Mutations in a nanobody modelled against a Pleosporineae 4'-phosphopantetheinyl transferase domain-containing protein

The target is a 4'-phosphopantetheinyl transferase domain-containing protein from Pleosporineae, possibly a single domain of it, with the sequence: MPPRAFPFPFRVGTDICSISRIRNVITRRNDGDPLRPLHQFLKRVLTSHEQQYFWQRFASADDILTKTDAVATFLAGRFAAKEACRKACDHLDKNARGFQQIMILPVTSLDRNEHQSSRPQGLILDEVYKTRALSTDSTGASFDGKAQSSLLLDVHELEGQLCEISISHDEDFATAVAIVPSMKGHSSTWIGGKLP

The starting nanobody, numbered sequentially rather than by an antibody scheme, is: EVQLVESGGGLVQPGGSLRLSCAASGRTSSIVIMGWFRQAPGQEREFVALITIKGGSTDYSDSAKGRFTISRDNAKNTVYLQMNSLKPEDTGVYFCAAVSYDYAEWSYWGQGTQVTVSS

Co-folded model of the target and the binder:
């Protein structure tokens, strides 16, 4: 007696990531440049938009050098979320290029309840994008001046498939779950919702 | 964009001191970390020191620890490298570099300033 097909057109992925392992990777000195391990991790795991968000979030604190736990916690969450998305998508590369096709959208909270209640989402990109620099308003400013970000505006120009994610942290671990719609390149033979 | 201009290099005897300056201009509010690298003839560029702009946290290469001090003057958009107890092996071109929030790497470089320590 065969099992009944799962009737919904989505897949589930999950991952768990050690925060201390990420901290060790990003703080490992290899040739004197103390930032090189962090830069290599960012380029491998984060899209250009996510790299800009990372620096904006952590640039105002001195934490890059002295509070690596906060950085590692954030990056472990993003790594786990991207792995969860990738496990739910069979078509994504298992190498660094696969990570470049996934964005974990930040939850933007300005002060509105409707916007605050939005859960973080993943975006499975149709193609890899580079962030365009917006050269505005920083000319002549001091080091202490406020830099403006346009990351949210650039998201409107990205094409891809939204998916749902949930990220949780406890002690030394970050975990994530992703729910990803079935990608349409094969859906003409999807029979789970058609029986009998 | 960001421009970086070094100054303060020169010829000095072993055991002497020099103070390098790096003036930043342009979109300097986008800079998160500044640092110094050096390159001896025929060798690869090597890290010397860095400083976070907002917090002033520092890091040094093993060869620089205890002899060199990196500092910043945010009002002047300038970073300094105080080099004491100089040795002939410190000879090279010293480059100022910056990390901005636009890129995840040392994206901006100065032209370099020559430091020569001769006995």
């Amino acid at each position: 007696m065969p099992p009944r097909a799962f009737p919904f057109p989505f897949r589930v992925g999950t991952d768990i990531c050690s925060i201390s392992r990420i901290r060790n990777v990003i703080t490992r000195r290899n040739d004197g440049d103390p930032l090189r391990p962090l830069h290599q991790f960012l380029k491998r795991v984060l899209t250009s938009h996510e790299q800009q968000y990372f620096w904006q979030r952590f640039a105002s604190a001195d934490d890059i050098l002295t509070k690596t736990d906060a950085v590692a916690t954030f990056l472990a969450g993003r790594f786990a979320a991207k792995e969860a998305c990738r496990k739910a998508c069979d078509h994504l590369d298992k190498n660094a290029r696969g990570f470049q096709q996934i964005m974990i959208l930040p939850v933007t909270s300005l002060d509105r309840n409707e916007h605050q209640s939005s859960r973080p989402q993943g975006l499975i990109l149709d193609e890899v994008y580079k962030t365009r620099a917006l050269s505005t308003d920083s000319t002549g400013a001091s080091f202490d001046g406020k830099a403006q970000s346009s990351l949210l505006l650039d998201v409107h120009e990205l094409e891809g498939q939204l998916c749902e994610i949930s990220i949780s942290h406890d002690e030394d671990f970050a975990t994530a779950v992703a729910i990803v719609p079935s990608m349409k390149g094969h859906s003409s033979t999807w029979i789970g919702g058609k029986l009998p | 964009e960001v421009q970086l201009v070094e100054s303060g290099g020169g010829l000095v005897q072993p055991g002497g001191s020099l103070r390098l300056s790096c003036a930043a201009s342009g979109r300097t509010s986008s800079i998160v970390i500044m640092g110094w690298f050096r390159q001896a003839p025929g060798q690869e560029r090597e890290f010397v020191a860095l400083i976070t702009i907002k917090g002033g946290s520092t890091d040094y290469s093993d060869s620089a620890k205890g002899r060199f001090t990196i500092s910043r003057d945010n009002a002047k958009n300038t970073v300094y490298l105080q080099m004491n107890s100089l040795k002939p092996e410190d000879t090279g071109v010293y480059f100022c570099a910056a990390v901005s929030y636009d890129y995840a790497e040392w994206s901006y470089w100065g032209q370099g300033t020559q430091v020569t320590v001769s006995s």

All structures are computed, and each effect comes from comparing predicted interfaces, not from measurement.

The first mutant, S29A/Y101V, improves predicted binding over the starting design. In CDR1, Ala29 keeps the serine's contact with target Gly145 and adds a hydrogen bond between its backbone and that of target Ser142. In CDR3, Val101 lies against target Trp55 and Ala147, as the tyrosine did, and also reaches Gln56, so an aromatic ring seems unnecessary here. Either mutation could be responsible. This mutant becomes the template, the best design so far, on which the next mutant is built and against which it is judged.

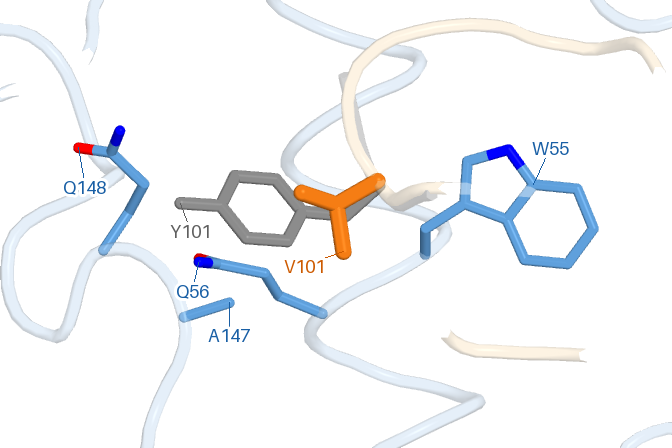
Y101V beside target Trp55, Gln56 and Ala147, with the old side chain in gray, the new one in orange and target residues in blue. Each close-up shows one of several predicted models, with close polar atoms joined by dashes; the description keeps to bonds found in a majority of the models.

G26F/E105Q reduces predicted binding. Gly26 in CDR1 only grazes target Gly140, and the phenylalanine finds no stable partner. In CDR3, Gln105 trades the glutamate's salt bridge with target Lys43 for a hydrogen bond. Binder Ala29 and Val101 also lose touch with target Gly145 and Gln56, respectively. The lost charge pairing is one possible cause, but this mutant cannot separate the two mutations.

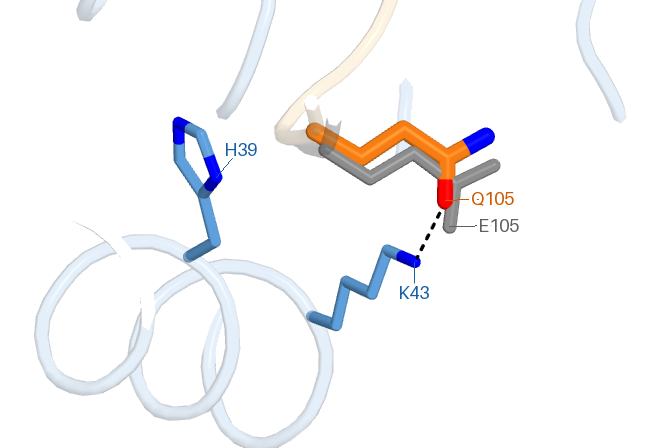
E105Q with target His39 and Lys43.

The predicted effect of A29M/L50I is negative. Met29 loses the backbone hydrogen bond to target Ser142 and only brushes Phe143 and Gly145, suggesting that a long side chain sits poorly against this loop. In CDR2, Leu50 touches target Pro34, Leu35 and Leu65, whereas isoleucine, which branches closer to the backbone, keeps only Leu65. The contact between binder Val101 and target Gln56 also goes.

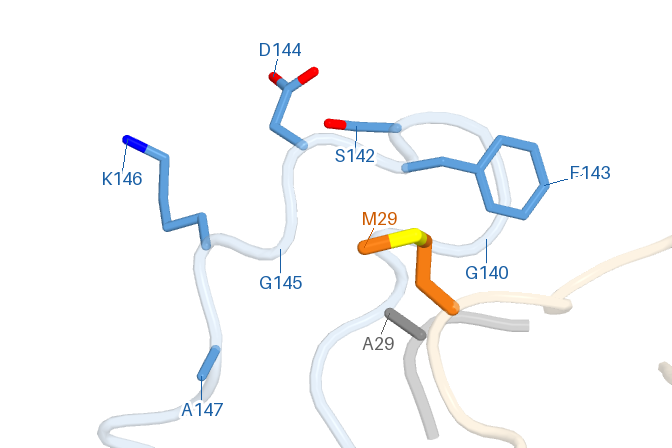
A29M beside the target segment from Ser142 to Ala147.

R27N/S57D is far less likely to bind, by the model. In the template, CDR1 Arg27 rests against target Ser135, while CDR2 Ser57 hydrogen-bonds to target Asp63 through both backbone and side chain and touches Leu65. The mutant cannot be placed reliably, so its contacts are unknown. An aspartate next to Asp63 would plausibly be repelled, though losing the arginine may also matter.

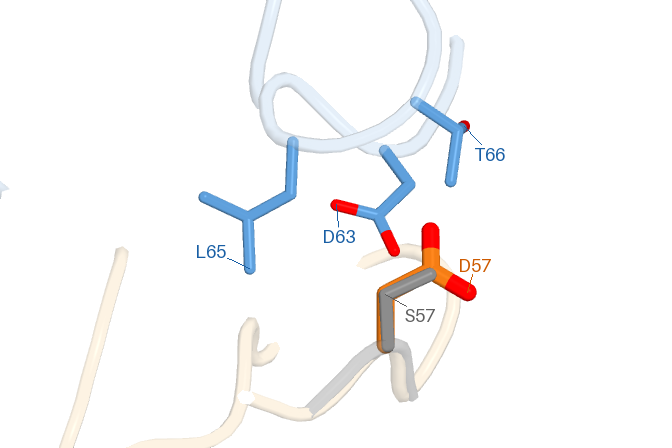
S57D laid onto the template's pose, near target Asp63, Leu65 and Thr66.

With G26F/A104S, predicted binding is improved. CDR3 Ser104 keeps the alanine's contacts with target His39 and Leu42, adds Lys43, and forms hydrogen bonds to Gln51 and Trp55. A hydroxyl appears to satisfy polar groups on these helices while adding little bulk. Binder Phe26 again has no lasting contact, and Ala29 loses target Gly145. The serine is therefore the likelier source of the gain, although it is not tested alone. Both mutations enter the template.

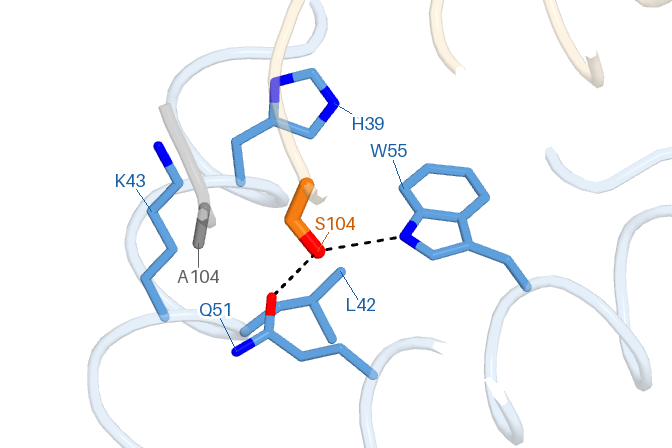
A104S among target His39, Leu42, Lys43, Gln51 and Trp55.

S57H/E105H has a strongly negative predicted effect. Binder His57 gives up the serine's bonds to target Asp63 and its contact with Leu65, lying against Thr66 instead. Binder His105 leaves target Lys43 to touch His39 and hydrogen-bond to Asp33. The nanobody shifts, bringing its Thr52 and Gly55 to target Asp62 but separating its Val32, Leu50 and Val99 from target Ala59, Leu35 and Trp55, respectively. The new contacts seem a poor exchange for the lost polar anchors and hydrophobic packing.

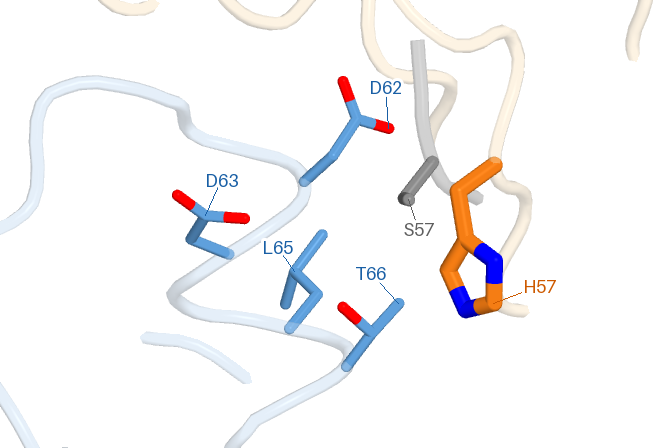
S57H with target Asp62, Asp63, Leu65 and Thr66.

Predicted binding falls sharply for S30M/S104E, and the model settles on no dependable arrangement. Ser30 in CDR1 has no regular target contact to lose, whereas binder Ser104 is closely surrounded by target His39, Leu42, Lys43, Gln51 and Trp55. A longer, charged glutamate probably does not fit there, even with a lysine nearby, though an effect of the methionine cannot be excluded.

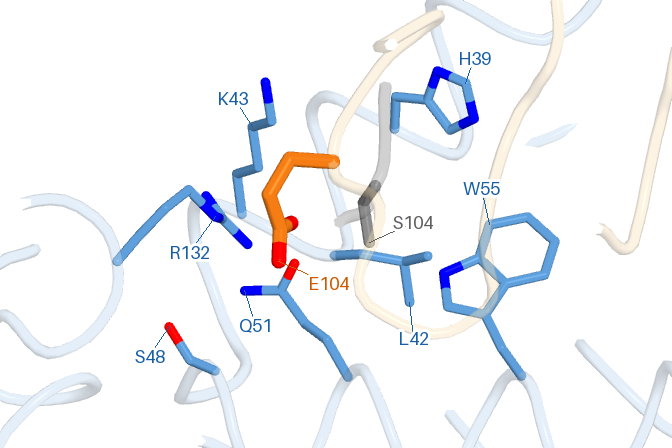
S104E laid onto the template's pose, among target His39, Leu42, Lys43, Gln51 and Trp55.

L50F/D102N leaves predicted binding essentially unchanged. Binder Phe50 covers target Pro34, Leu35 and Leu65 just as leucine does, so this nonpolar patch seems to accept a ring. In CDR3, Asn102 retains the aspartate's hydrogen bond to target Gln52, touches Ala133 and bonds to the backbone of Leu134. Framework Phe47, however, loses target Asp33. The added contacts bring no net benefit, and the template stays as it is.

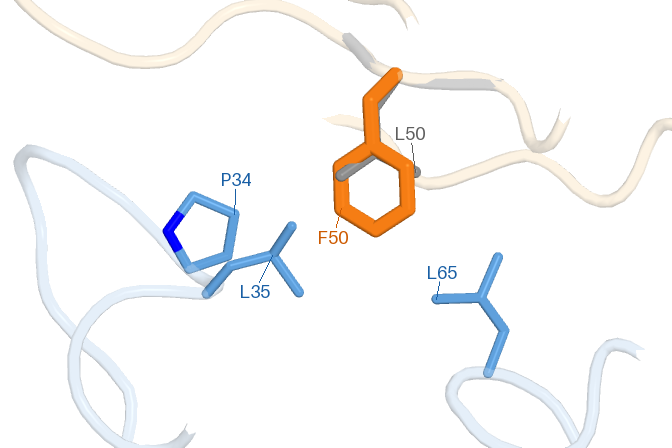
L50F against target Pro34, Leu35 and Leu65, with the old binder laid onto the new pose.

D102E/E105Q is more likely to bind, by the model. The contacts do not explain why: binder Glu102 loses the hydrogen bond to target Gln52 and only skims that residue and Leu151, while binder Gln105 again replaces the salt bridge to Lys43 with a hydrogen bond. E105Q has now appeared in both a less and a more favorable mutant, so the salt bridge is apparently dispensable and the outcome depends on the accompanying residues. Both mutations are carried forward.

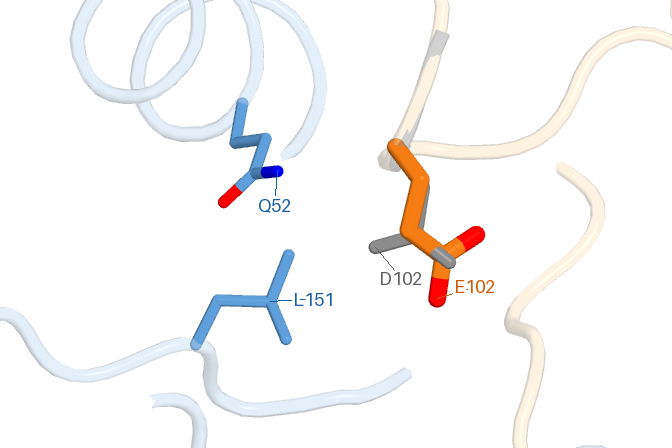
D102E near target Gln52 and Leu151, with the old binder laid onto the new pose.

G55I/V99M greatly reduces predicted binding and yields no trustworthy complex. In the template, CDR2 Gly55 sits at the edge of target Asp63, and CDR3 Val99 lies against target Trp55. Isoleucine may strain a turn that relies on glycine's flexibility, or methionine may crowd the tryptophan; the two explanations cannot be told apart.

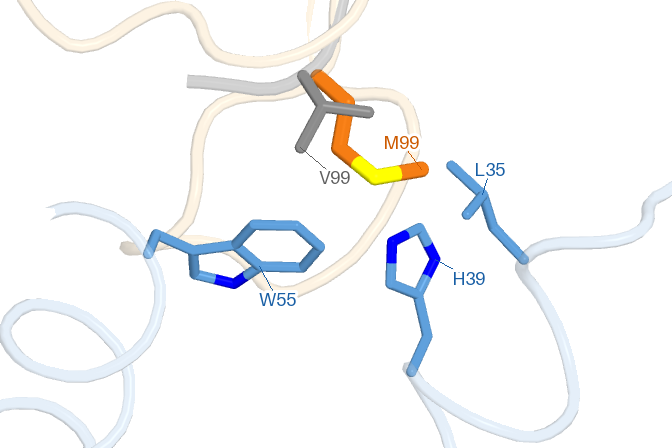
V99M laid onto the template's pose, near target Leu35, His39 and Trp55.

The predicted effect of I53F/G56Y, both in CDR2, is negative. Ile53 contacts target Phe143 and Gly56 lightly touches target Asp63, but neither aromatic replacement holds a contact. The nanobody moves, and its Thr52 loses a hydrogen bond to Asp63. The extra bulk seems to displace the loop without supplying new packing.

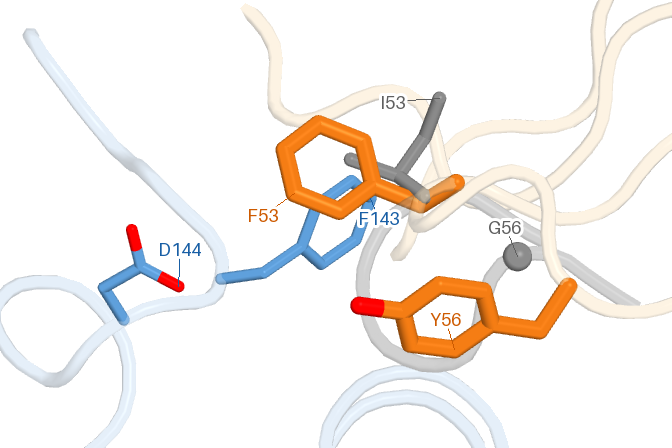
I53F and G56Y, with target Phe143 and Asp144.

L50Y/S57N also lowers predicted binding. Binder Tyr50 keeps target Leu35 and hydrogen-bonds to Thr66 but leaves Pro34 and Leu65. Since phenylalanine retained those contacts, the hydroxyl may be what is ill suited. Binder Asn57 bonds to the backbone of target Ile64, giving up Asp63 and Leu65. Binder Thr52 loses those same partners and Ile33 loses target Leu35, losses that a new backbone bond from Ser104 to target His39 does not appear to offset.

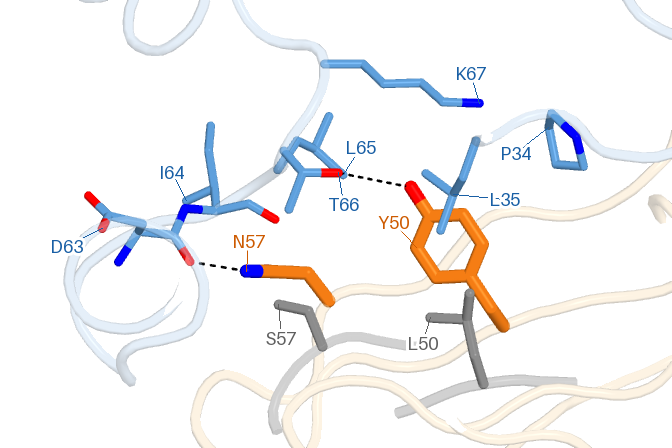
L50Y and S57N with target Pro34, Leu35 and Asp63 to Thr66.

K54Q/Y103G is much less likely to bind, by the model, which gives it no well-defined position on the target. In the template, CDR2 Lys54 touches target Ser60, and CDR3 Tyr103 makes only slight contact with target Trp55. Such modest contacts do not account for so large an effect. The lysine's charge may complement the nearby Asp62 and Asp63 of the target, or the tyrosine may support the shape of CDR3, which glycine would loosen.

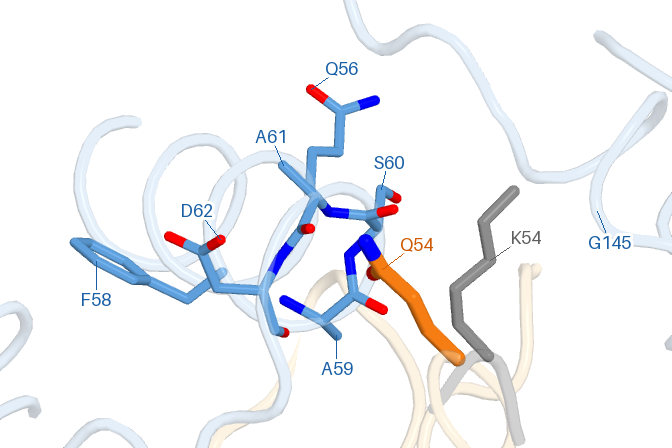
K54Q laid onto the template's pose, near target Ala59, Ser60, Ala61 and Asp62.

For E102Y/S104G, predicted binding is reduced. Binder Tyr102 makes fuller contact with target Leu151 than the glutamate does. Gly104, however, loses the serine's packing and its hydrogen bonds to target Gln51 and Trp55, leaving only a backbone bond to His39. The nanobody shifts, its Gln105 releases target Lys43, and framework Lys65 comes close to the similarly charged target Arg29. Emptying the site at position 104 is the more plausible cause.

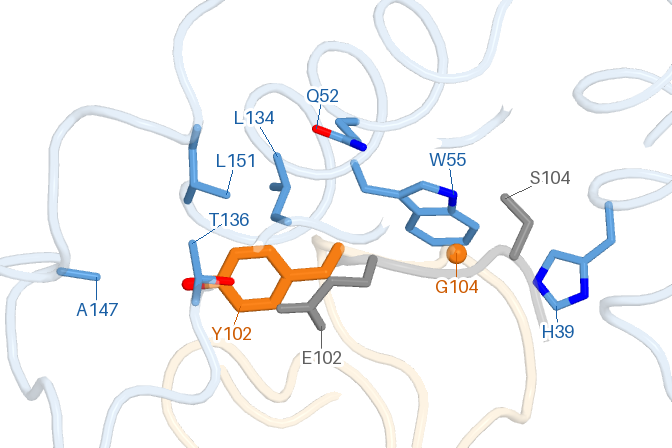
E102Y and S104G with target His39, Gln52, Trp55 and Leu151.

G56N/S57Y has a neutral predicted effect, despite rearranging the CDR2 contacts. Both new residues lie against target Asp62 and hydrogen-bond to it through their backbones, replacing the bonds from Ser57 to Asp63, and Tyr57 also covers Leu65 and Thr66. In the shifted complex, binder Thr52 exchanges Asp63 and Leu65 for Asp62 and Ala61, Ile33 gains Ala61, and Val32 loses Ala59. Position 57 can thus hold a large residue in this pairing, perhaps because the acidic loop remains engaged. The template is unchanged.

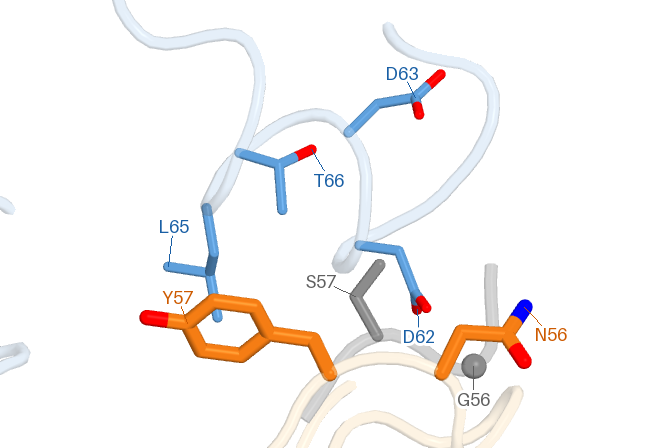
G56N and S57Y with target Asp62, Asp63, Leu65 and Thr66.

S100T/E102Y, both in CDR3, has a positive predicted effect. Thr100, like the serine, has only marginal contact with target Trp55. Tyr102 lies against target Ala133 and Leu151 and hydrogen-bonds to Asp137, using both its ring and its hydroxyl. In CDR1, Thr28 gains target Phe143, Ala29 regains Gly145, and Val32 trades Trp55 for Ser60. The contrast with E102Y/S104G supports the idea that glycine was the liability there, although Thr100 may contribute here. This mutant becomes the template.

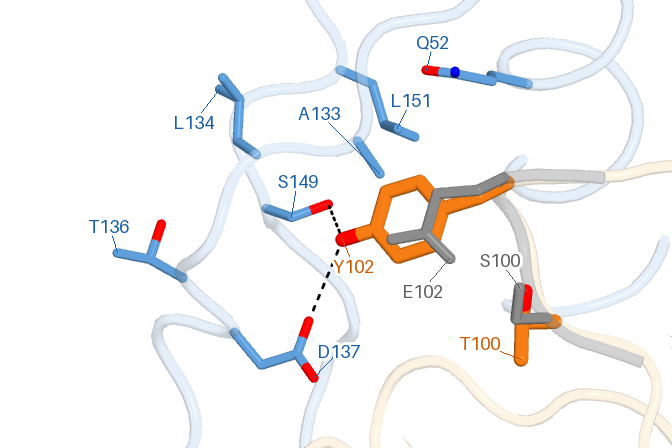
S100T and E102Y with target Gln52, Ala133, Asp137 and Leu151.

S57D/Y103H causes a large drop in predicted binding, with no reliable placement of the nanobody. In the template, Ser57 bonds to target Asp63, while Tyr103 only borders target Trp55 and Ala133. Aspartate at position 57 has now given this result alongside different mutations, strengthening the case for charge repulsion. The same holds for replacing Tyr103, however, so neither mutation can be singled out.

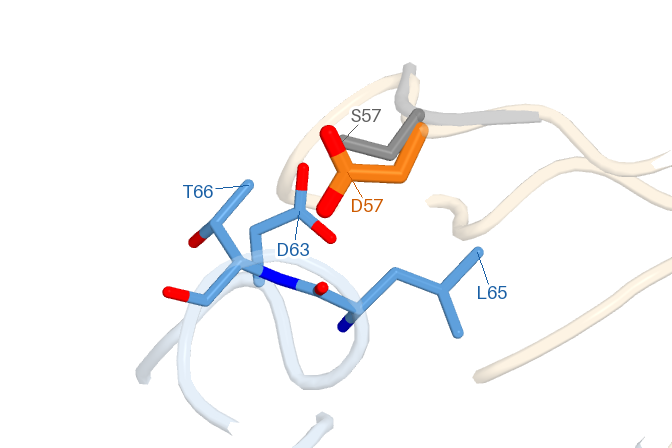
S57D laid onto the template's pose, beside target Asp63, Leu65 and Thr66.

With T28S/T58S, predicted binding is about the same. In CDR1, Ser28 loses the threonine's hydrogen bond to the backbone of target Ala141 and its contact with Phe143. Binder Ala24 and Met34 also leave Phe143, and Ala29 leaves Gly145. In CDR2, residue 58 stays at the fringe of target Leu65. That these losses cost so little suggests that this edge of the interface has some slack. The template is retained.

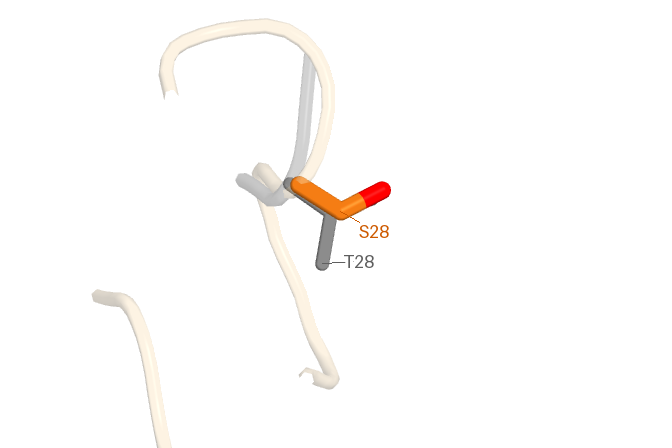
T28S with the old binder laid onto the new pose and no target residue close enough to be drawn.

The best design overall is the template reached with S100T/E102Y. Relative to the start it carries G26F/S29A/S100T/Y101V/D102Y/A104S/E105Q, and its predicted binding is greatly improved, with a confidently modelled interface. Its sequence is: EVQLVESGGGLVQPGGSLRLSCAASFRTASIVIMGWFRQAPGQEREFVALITIKGGSTDYSDSAKGRFTISRDNAKNTVYLQMNSLKPEDTGVYFCAAVTVYYSQWSYWGQGTQVTVSS

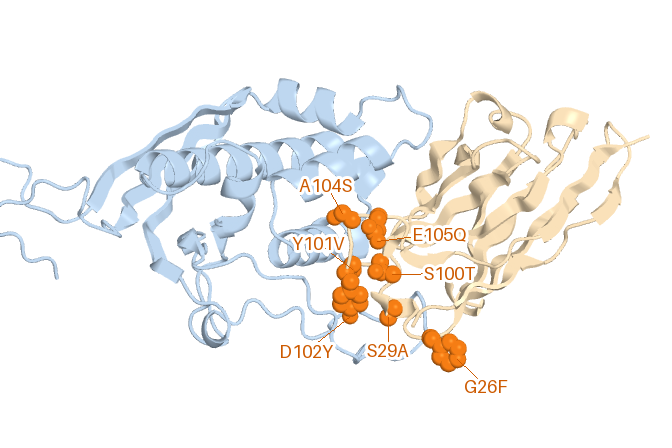
The whole final complex, with the target in pale blue, the binder in pale orange and the side chains that differ from the start as orange spheres.

On the target's helices, the predictions favor a small hydroxyl side chain at binder position 104, bonded to Gln51 and Trp55, with valines at 99 and 101 against Trp55. They favor glutamine or glutamate at 105 facing target Lys43, and tyrosine at 102 reaching Ala133, Asp137 and Leu151. The target patch of Pro34, Leu35 and Leu65 suits leucine or phenylalanine at binder position 50, while its acidic Asp62 and Asp63 suit uncharged hydrogen-bonding partners such as binder Thr52 and Ser57. Target Phe143 is met by binder Ile53, CDR1 and framework Asn74 and Asn77, with a small residue at 29 beside target Gly145. Those asparagines, the contacts of binder Phe47 and Trp106 around target Asp33, and the salt bridge from binder Asp59 to target Arg29 persist from the start, but these residues were never varied.

The predictions disfavor aspartate, histidine or asparagine at binder position 57, glutamate or glycine at 104, histidine at 105, and isoleucine or tyrosine at 50. They also argue against methionine at 29 or 99, bulky residues at 53, 55 or 56, and replacing Lys54 or Tyr103. Because every mutation was made as part of a pair, each of these preferences is an inference.